# Reading the interface of a minibinder against YvrE

The surface this binder covers on YvrE, a sugar lactone lactonase from Rhodobacterales, is formed by several strands and an adjoining loop. It mixes nonpolar side chains with a few aspartates. The binder is a helical miniprotein of 66 residues.

Target sequence, which may be one domain of the protein: MTYDIVDALFVPLTQTRAKLGESPVWSDAHDAIWWVDIQGHKVLRTTLAGETQAWTTPEMPGFVQCIGRDVFIGMQSGIFVFDDQAATFHKVAPLYLENQRFNDACTDAQGRIWAGTMDIDNQHANGVLYLFDPAALTLTSKAEGSRTINGLAWDNRNQRLFFSDSHPSIQTVWTVKINQHDTMSPRTVFARFDDLSGRPDGAAIDAKGRYWIAGVGGGAIYCFEPDGTLGTKYNVPFQSPTKPAFVPPDNHAMVLTSFTDNGDDGKLGIYRGDL

Starting binder: MAPFRAPPGLTPEQRERYRRRARRYFERKAARRGGRMPEGVDPAVAQWYFERRGALPSAAELLAED

Co-folded model of the target and the binder:
Amino acid sequence: MTYDIVDALFVPLTQTRAKLGESPVWSDAHDAIWWVDIQGHKVLRTTLAGETQAWTTPEMPGFVQCIGRDVFIGMQSGIFVFDDQAATFHKVAPLYLENQRFNDACTDAQGRIWAGTMDIDNQHANGVLYLFDPAALTLTSKAEGSRTINGLAWDNRNQRLFFSDSHPSIQTVWTVKINQHDTMSPRTVFARFDDLSGRPDGAAIDAKGRYWIAGVGGGAIYCFEPDGTLGTKYNVPFQSPTKPAFVPPDNHAMVLTSFTDNGDDGKLGIYRGDL
Amino acid sequence: MAPFRAPPGLTPEQRERYRRRARRYFERKAARRGGRMPEGVDPAVAQWYFERRGALPSAAELLAED
Repeated sequence: MTYDIVDALFVPLTQTRAKLGESPVWSDAHDAIWWVDIQGHKVLRTTLAGETQAWTTPEMPGFVQCIGRDVFIGMQSGIFVFDDQAATFHKVAPLYLENQRFNDACTDAQGRIWAGTMDIDNQHANGVLYLFDPAALTLTSKAEGSRTINGLAWDNRNQRLFFSDSHPSIQTVWTVKINQHDTMSPRTVFARFDDLSGRPDGAAIDAKGRYWIAGVGGGAIYCFEPDGTLGTKYNVPFQSPTKPAFVPPDNHAMVLTSFTDNGDDGKLGIYRGDL
Repeated sequence: MAPFRAPPGLTPEQRERYRRRARRYFERKAARRGGRMPEGVDPAVAQWYFERRGALPSAAELLAED
């Protein structure tokens, strides 16, 4: 079994550094990348020219997702919409997360947000996968019993949801099918990290249906073919990448969040090489 | 759930009708999409949210007779 290895020279996109950078998403409406610093209690907006604006969140943010011009932030007391012109946060889906936080999220093709929670102390398998529908402000529990929900991505080409559990005892990525009633099929193993560097963290799907996932603590991003075959390992210039996101033009460039760990400084990197 | 906040300039009767119809509108919208609004959503926030998206009927539309 062989796969390609590429040294991907991510360079800093901005001078801003995060304690725990996460959840980068491109917004056409804002012509910018939205991301969070979970431990720094900030939501940030960074242009491709590297200009960054940041706002202090009222609670620990776990994710940011964009639907049109709306900016949604998962925080400890629920899901908020952020009005960036007024710099105000509005709770649109209350959910009290006792000793938990949101960790990862993705948007599906219907404009809904799939979001996972985790136990802050990593002691309990009480993580929940939620489905949030911004069109009606509904929030529904879809799966329970995870430790560290990560790797969320919607694969529109194959009509499936990716999710993982990053916990060291699990380190597995699964797929599920979602039927017309939003019922999840039994999960299917897609990839295991037992023989890969790092643990499965945030992910994205490219235009070819390939699954890209950060190996946090392993200094790498992995690109999997739709069938689960590892095609390419990208070595990155920091040990703790957290989540990739594709950005213009034509989604041929990639940004990558990271956090401060083991000599890393929590940069937001950009790679404009071949993907 | 707290009552929806009616816009200024309505009579007391119009304000009560607005609140009732706005609540029903949100409940029907959630049900049509297979879910329920989370408990404890501030109706003023929900109203503000749907208005900024152009997804809430105006006060005139909510107060109109069928």

All structures here are computed, so every effect on binding is a prediction rather than a measurement. In each round, a script makes one or two substitutions in the parent, meaning the best binder so far.

## Helix 2 and the loop leading into it

Round 1 combines p.Trp48Tyr and p.Tyr49Arg in helix 2. Trp48 lies against target Val81 and His90, while Tyr49 contacts target Phe72, Val92, Pro134 and Leu137 and hydrogen-bonds to the Pro134 backbone. The variant's predicted affinity is far lower than the parent's. No reliable bound arrangement emerges. Putting a charge among nonpolar residues is a plausible cause, although shrinking the tryptophan may contribute.

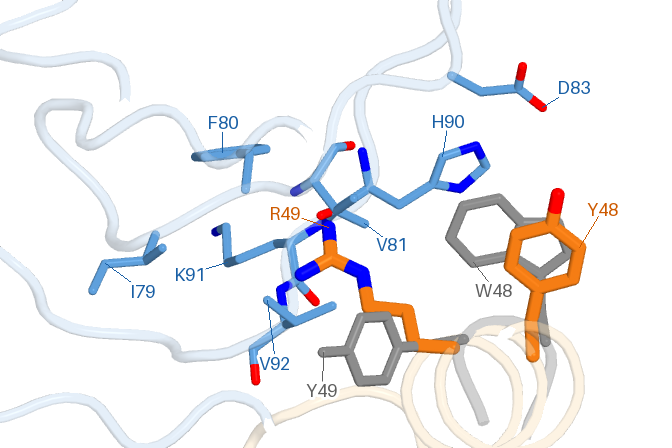
The p.Trp48Tyr and p.Tyr49Arg variant is laid onto the parent's pose, with old side chains gray, new ones orange and target residues, including Val81, His90 and Val92, blue. Throughout, dashed lines are the polar contacts of just the one model drawn; some don't hold up in repeat predictions, and the text doesn't count them.

Round 2 makes p.Pro38Gly and p.Glu39Leu in the loop. Pro38 rests on target Ala93 and Pro94, and Glu39 only grazes Pro94. The pair seems not to matter for predicted binding, so the parent stays. Gly38 forms a backbone-to-backbone hydrogen bond with target Leu137, perhaps offsetting the lost proline packing, while Leu39 remains peripheral.

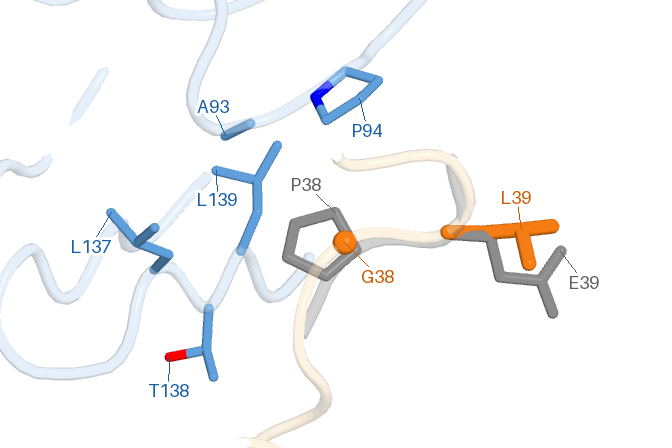
Substitutions p.Pro38Gly and p.Glu39Leu appear with target Ala93, Pro94 and Leu137.

Round 3 pairs p.Glu39Tyr, at the fringe of target Pro94, with p.Tyr49Ala, at the ring contacting target Phe72, Val92, Pro134 and Leu137. Built into the parent, they are predicted to loosen binding sharply. The binder has no convincing placement, probably because alanine supplies neither the ring's surface nor its hydroxyl, though the two changes are not separated.

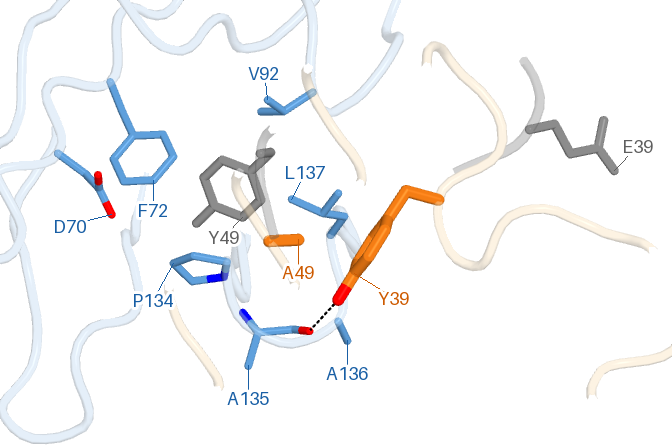
Substitutions p.Glu39Tyr and p.Tyr49Ala are shown with target Phe72, Val92, Pro134 and Leu137.

Round 4 tests p.Glu39Leu alone, where the glutamate skims target Pro94. Computed affinity is similar to the parent's, and the substitution is not kept. Leucine makes the same marginal contact, suggesting that a nonpolar side chain finds little to bury here.

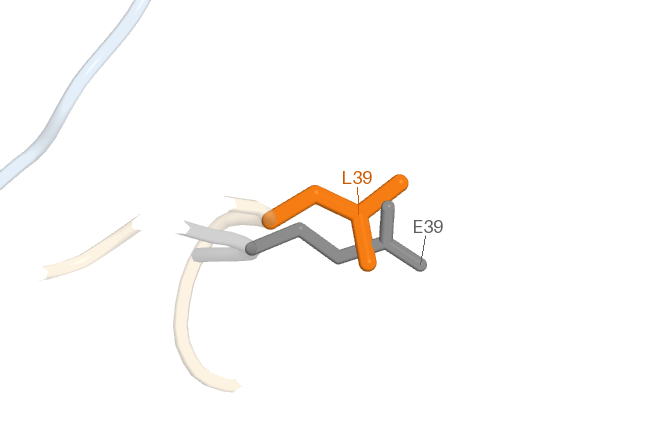
Substitution p.Glu39Leu is shown with no target residue close enough to draw.

## Helix 1, the connecting loop and nearby positions

Round 5 introduces p.Lys29Leu in helix 1, where the lysine leans on target Ala136. This seems to help binding in the model, and the variant becomes the parent. Leu29 keeps that contact, and binder Met37 now meets target Leu137. Leucine probably suits an alanine methyl group better than a charged side chain does, and it also favors a helix.

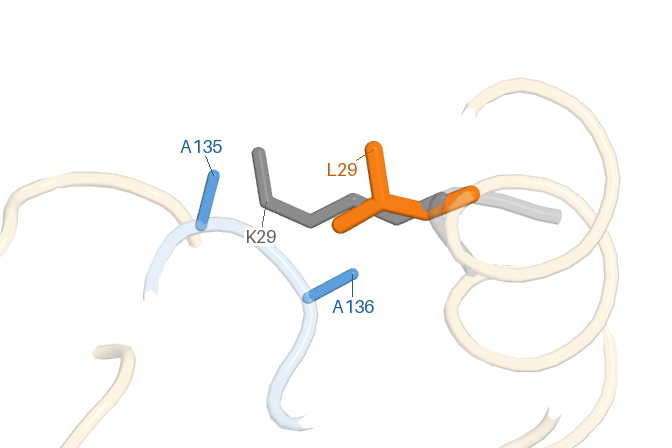
Substitution p.Lys29Leu is drawn with target Ala135 and Ala136.

Round 6 brings together p.Glu39Met, near target Pro94, and p.Val45Tyr, at a helix 2 residue that sits against target His90. Together they are expected to loosen binding greatly. No dependable complex is found. Tyrosine may be too bulky for the space valine occupies, but it is not tested alone.

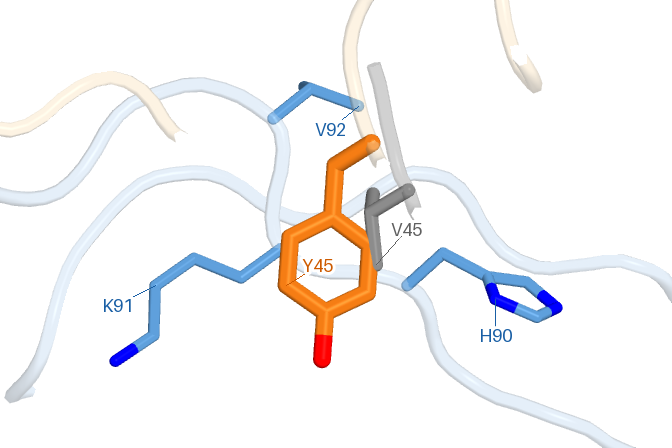
Substitution p.Val45Tyr appears with target His90, Lys91 and Val92.

Round 7 makes p.Glu39Pro and p.Leu56Phe. Glu39 brushes target Pro94, and Leu56, in the loop after helix 2, has no stable target contact. Predicted affinity is higher, and both substitutions carry forward. Neither new residue adds a contact, but binder Phe50 picks up target Ala135, while binder Val45 and Tyr49 lose target His90 and Val81, respectively. Proline might stiffen the loop, but the contacts do not explain the gain or assign it to either change.

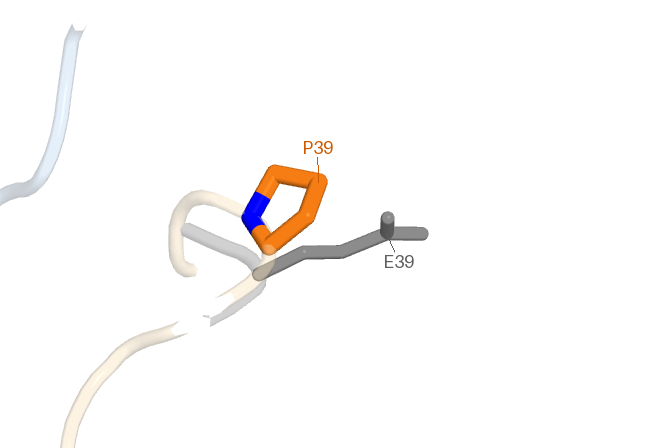
Substitution p.Glu39Pro is shown without target residues, as none is near enough.

Round 8 combines p.Pro3Ser, at a loop position with no lasting target contact, and p.Met37Pro, where methionine lies on target Leu137. The pair appears to help predicted binding and joins the parent. Neither Ser3 nor Pro37 holds a contact, but binder Pro38 now reaches target Leu137. Three consecutive prolines may preorganize the loop, although a contribution from Ser3 cannot be excluded.

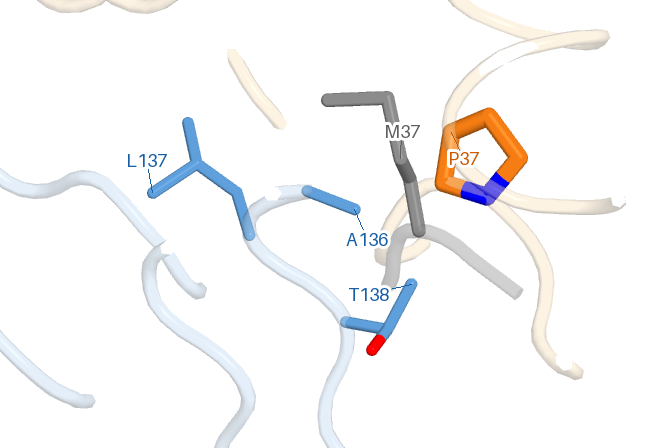
Substitution p.Met37Pro is drawn with target Ala136, Leu137 and Thr138.

## Around the target's Asp133 to Thr138 segment

Round 9 tries p.Leu29Phe and p.Phe50Gln. Leu29 touches target Ala136, and Phe50 in helix 2 covers target Ala135, Ala136 and Leu137. In the parent, these substitutions loosen modeled binding severely. The binder cannot be placed with confidence. Glutamine is probably a poor match for this nonpolar patch, and the larger residue at 29 could also crowd it.

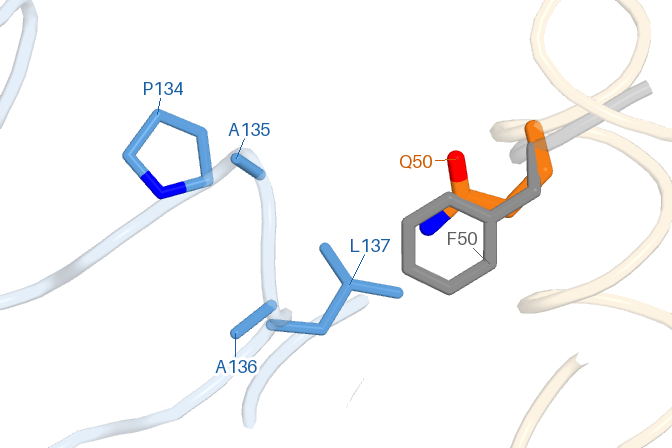
Substitution p.Phe50Gln appears with target Pro134, Ala135, Ala136 and Leu137.

Round 10 makes p.Arg33Asp in helix 1, where arginine forms a salt bridge with target Asp133 and contacts target Ala136. Expected affinity is lower than the parent's. Asp33 puts a negative charge close to target Asp133, so attraction likely gives way to repulsion. Binder Val45 and Tyr49 regain target His90 and Val81, which apparently does not compensate.

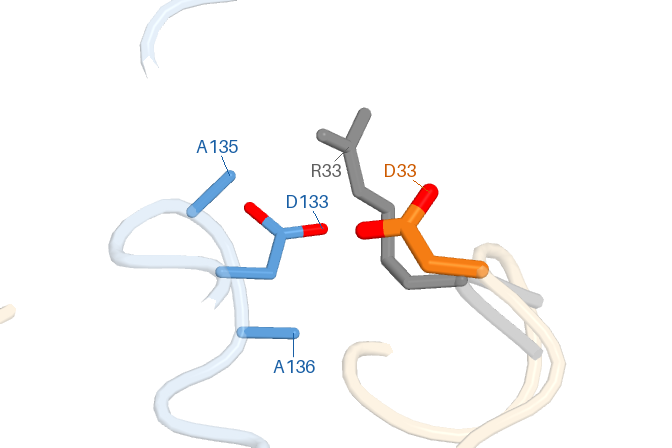
Substitution p.Arg33Asp is shown with target Asp133, Ala135 and Ala136.

Round 11 pairs p.Gly35Phe, at a loop residue just reaching target Thr138, with p.Phe50Met, at the ring over target Ala135 to Leu137. This seems to hurt predicted binding badly, and no trustworthy pose results. Methionine is nonpolar, so position 50 may need the ring's shape as well. Alternatively, the loop may depend on backbone angles that glycine adopts most easily.

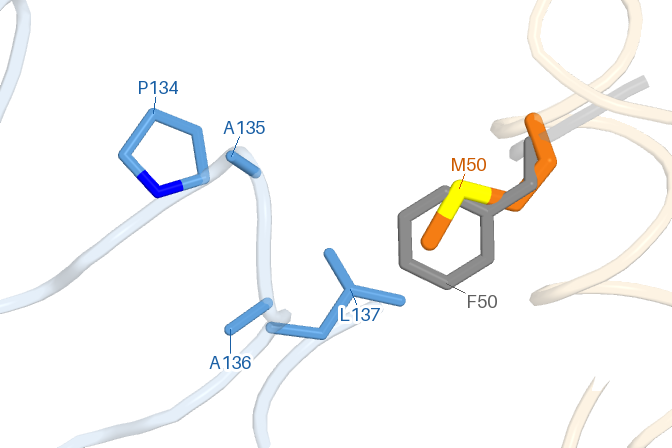
Substitution p.Phe50Met is drawn with target Pro134 through Leu137.

## The strand surface and its flanking aspartates

Round 12 introduces p.Phe26Met in helix 1 and p.Val41Phe in the loop. Phe26 has only glancing contact with target Ala136, while Val41 rests on target Pro94. Computed affinity is higher, and this variant is the new parent. Met26 has no steady contact and Phe41 only skims Pro94. Elsewhere, binder Val45 settles onto target His90 and Val92, and binder Pro38 leaves target Leu137. The benefit may come from reseating helix 2, with neither substitution individually credited.

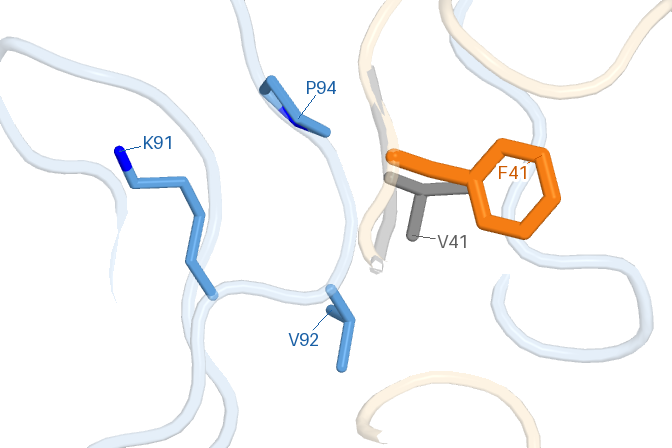
Substitution p.Val41Phe appears with target Lys91, Val92 and Pro94.

Round 13 tests p.Arg33Leu. Here the arginine lies along target Asp133, Ala135 and Ala136 and forms its salt bridge with Asp133. The substitution seems to hurt modeled binding a great deal. Leu33 retains both alanine contacts but loses the aspartate. Together with round 10, this suggests that the charge pair matters and that nonpolar packing cannot replace it.

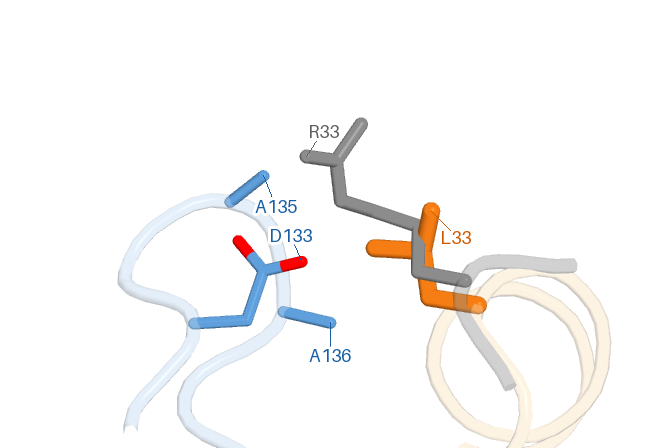
Substitution p.Arg33Leu is shown with target Asp133, Ala135 and Ala136.

Round 14 makes p.Ala46Leu and p.Arg53Tyr in helix 2. Ala46 scarcely reaches target Leu137, and Arg53 forms a salt bridge with target Asp70. Added to the parent, they are predicted to loosen binding drastically. No clear binding mode remains. Loss of the charge pair, crowding at position 46, or both could be responsible.

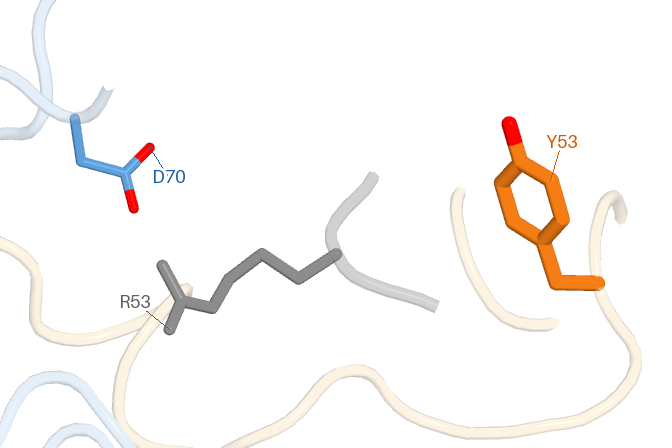
The variant carrying p.Arg53Tyr is laid onto the parent's pose, with target Asp70 drawn.

## From the rim to the middle of the interface

Round 15 combines p.Pro38Ala, at the loop residue on target Ala93 and Pro94, with p.Ala59Ile, at a helix 3 position lacking stable target contact. The pair is expected to preserve binding and is not adopted. Ala38 keeps only target Ala93, and Ile59 gains nothing. As in round 2, the proline ring appears dispensable.

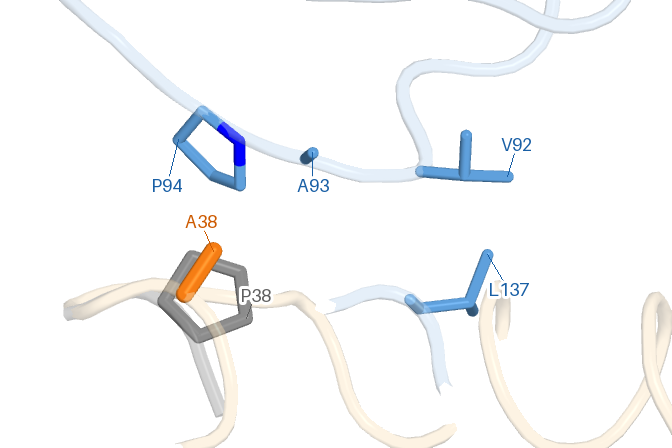
Substitution p.Pro38Ala is drawn with target Val92, Ala93, Pro94 and Leu137.

Round 16 makes p.Arg36Ser in the loop, where arginine grazes target Thr138. Predicted affinity is similar, so the parent is unchanged. Serine touches that threonine just as lightly. Unlike binder Arg33, this arginine has no salt bridge to the target, which probably explains the tolerance.

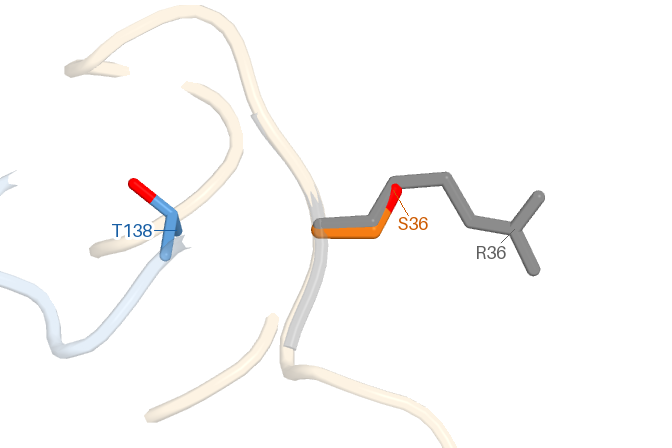
Substitution p.Arg36Ser appears with target Thr138.

Round 17 tests p.Tyr49Arg alone. The tyrosine sits among target Phe72, Val92 and Leu137 and hydrogen-bonds to the backbone of target Pro134. The change seems to hurt computed binding severely, leaving no credible complex. It is therefore damaging without the partner substitution of round 1. With both arginine and alanine variants faring poorly, the site likely calls for an aromatic ring, though the hydroxyl's share is untested.

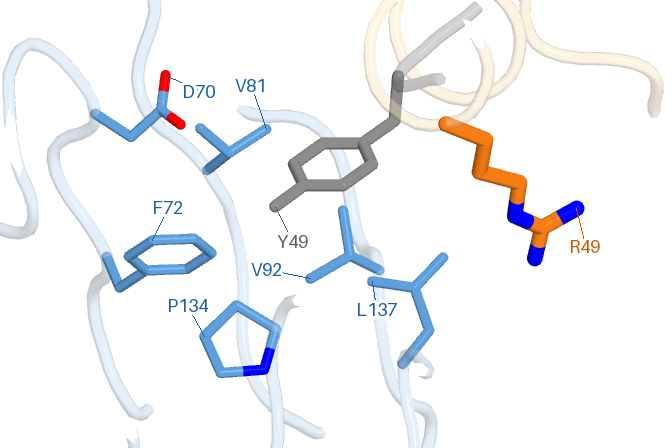
Substitution p.Tyr49Arg is shown with target Phe72, Val92, Pro134 and Leu137.

## The interface as a whole

The best design is the parent established in round 12, carrying p.Pro3Ser, p.Phe26Met, p.Lys29Leu, p.Met37Pro, p.Glu39Pro, p.Val41Phe and p.Leu56Phe. Its predicted binding is far better than the starting design's, and its interface is modeled with confidence.

Final binder: MASFRAPPGLTPEQRERYRRRARRYMERLAARRGGRPPPGFDPAVAQWYFERRGAFPSAAELLAED

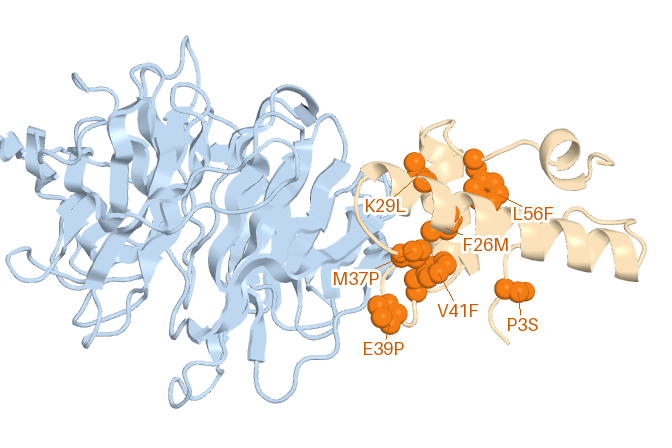
The whole final complex shows the target in pale blue and the binder in pale orange, with side chains that differ from the start as orange spheres.

The predictions favor an aromatic face on binder helix 2. Tyr49 has the clearest support, meeting target Phe72, Val92 and Leu137 and the Pro134 backbone. Binder Trp48 covers target Val81 and His90, and binder Phe50 covers target Ala135 to Leu137, though both are changed only in pairs. Alongside them, the models favor leucine over lysine at binder position 29, against target Ala136, and retain a compact valine at 45, against target His90 and Val92.

Around this nonpolar center, the predictions favor arginines facing the target's aspartates. Binder Arg33 with target Asp133 is the best supported pair. Binder Arg53 with target Asp70 rests on a double substitution, and binder Arg52 with target Asp83 is modeled but untested. The connecting loop tolerates more variety at binder positions 36 to 39 and may benefit from prolines. The predictions argue against removing the ring at 49 or the positive charge at 33 and, less certainly, against replacing Phe50 or adding bulk at binder positions 35, 45 and 46.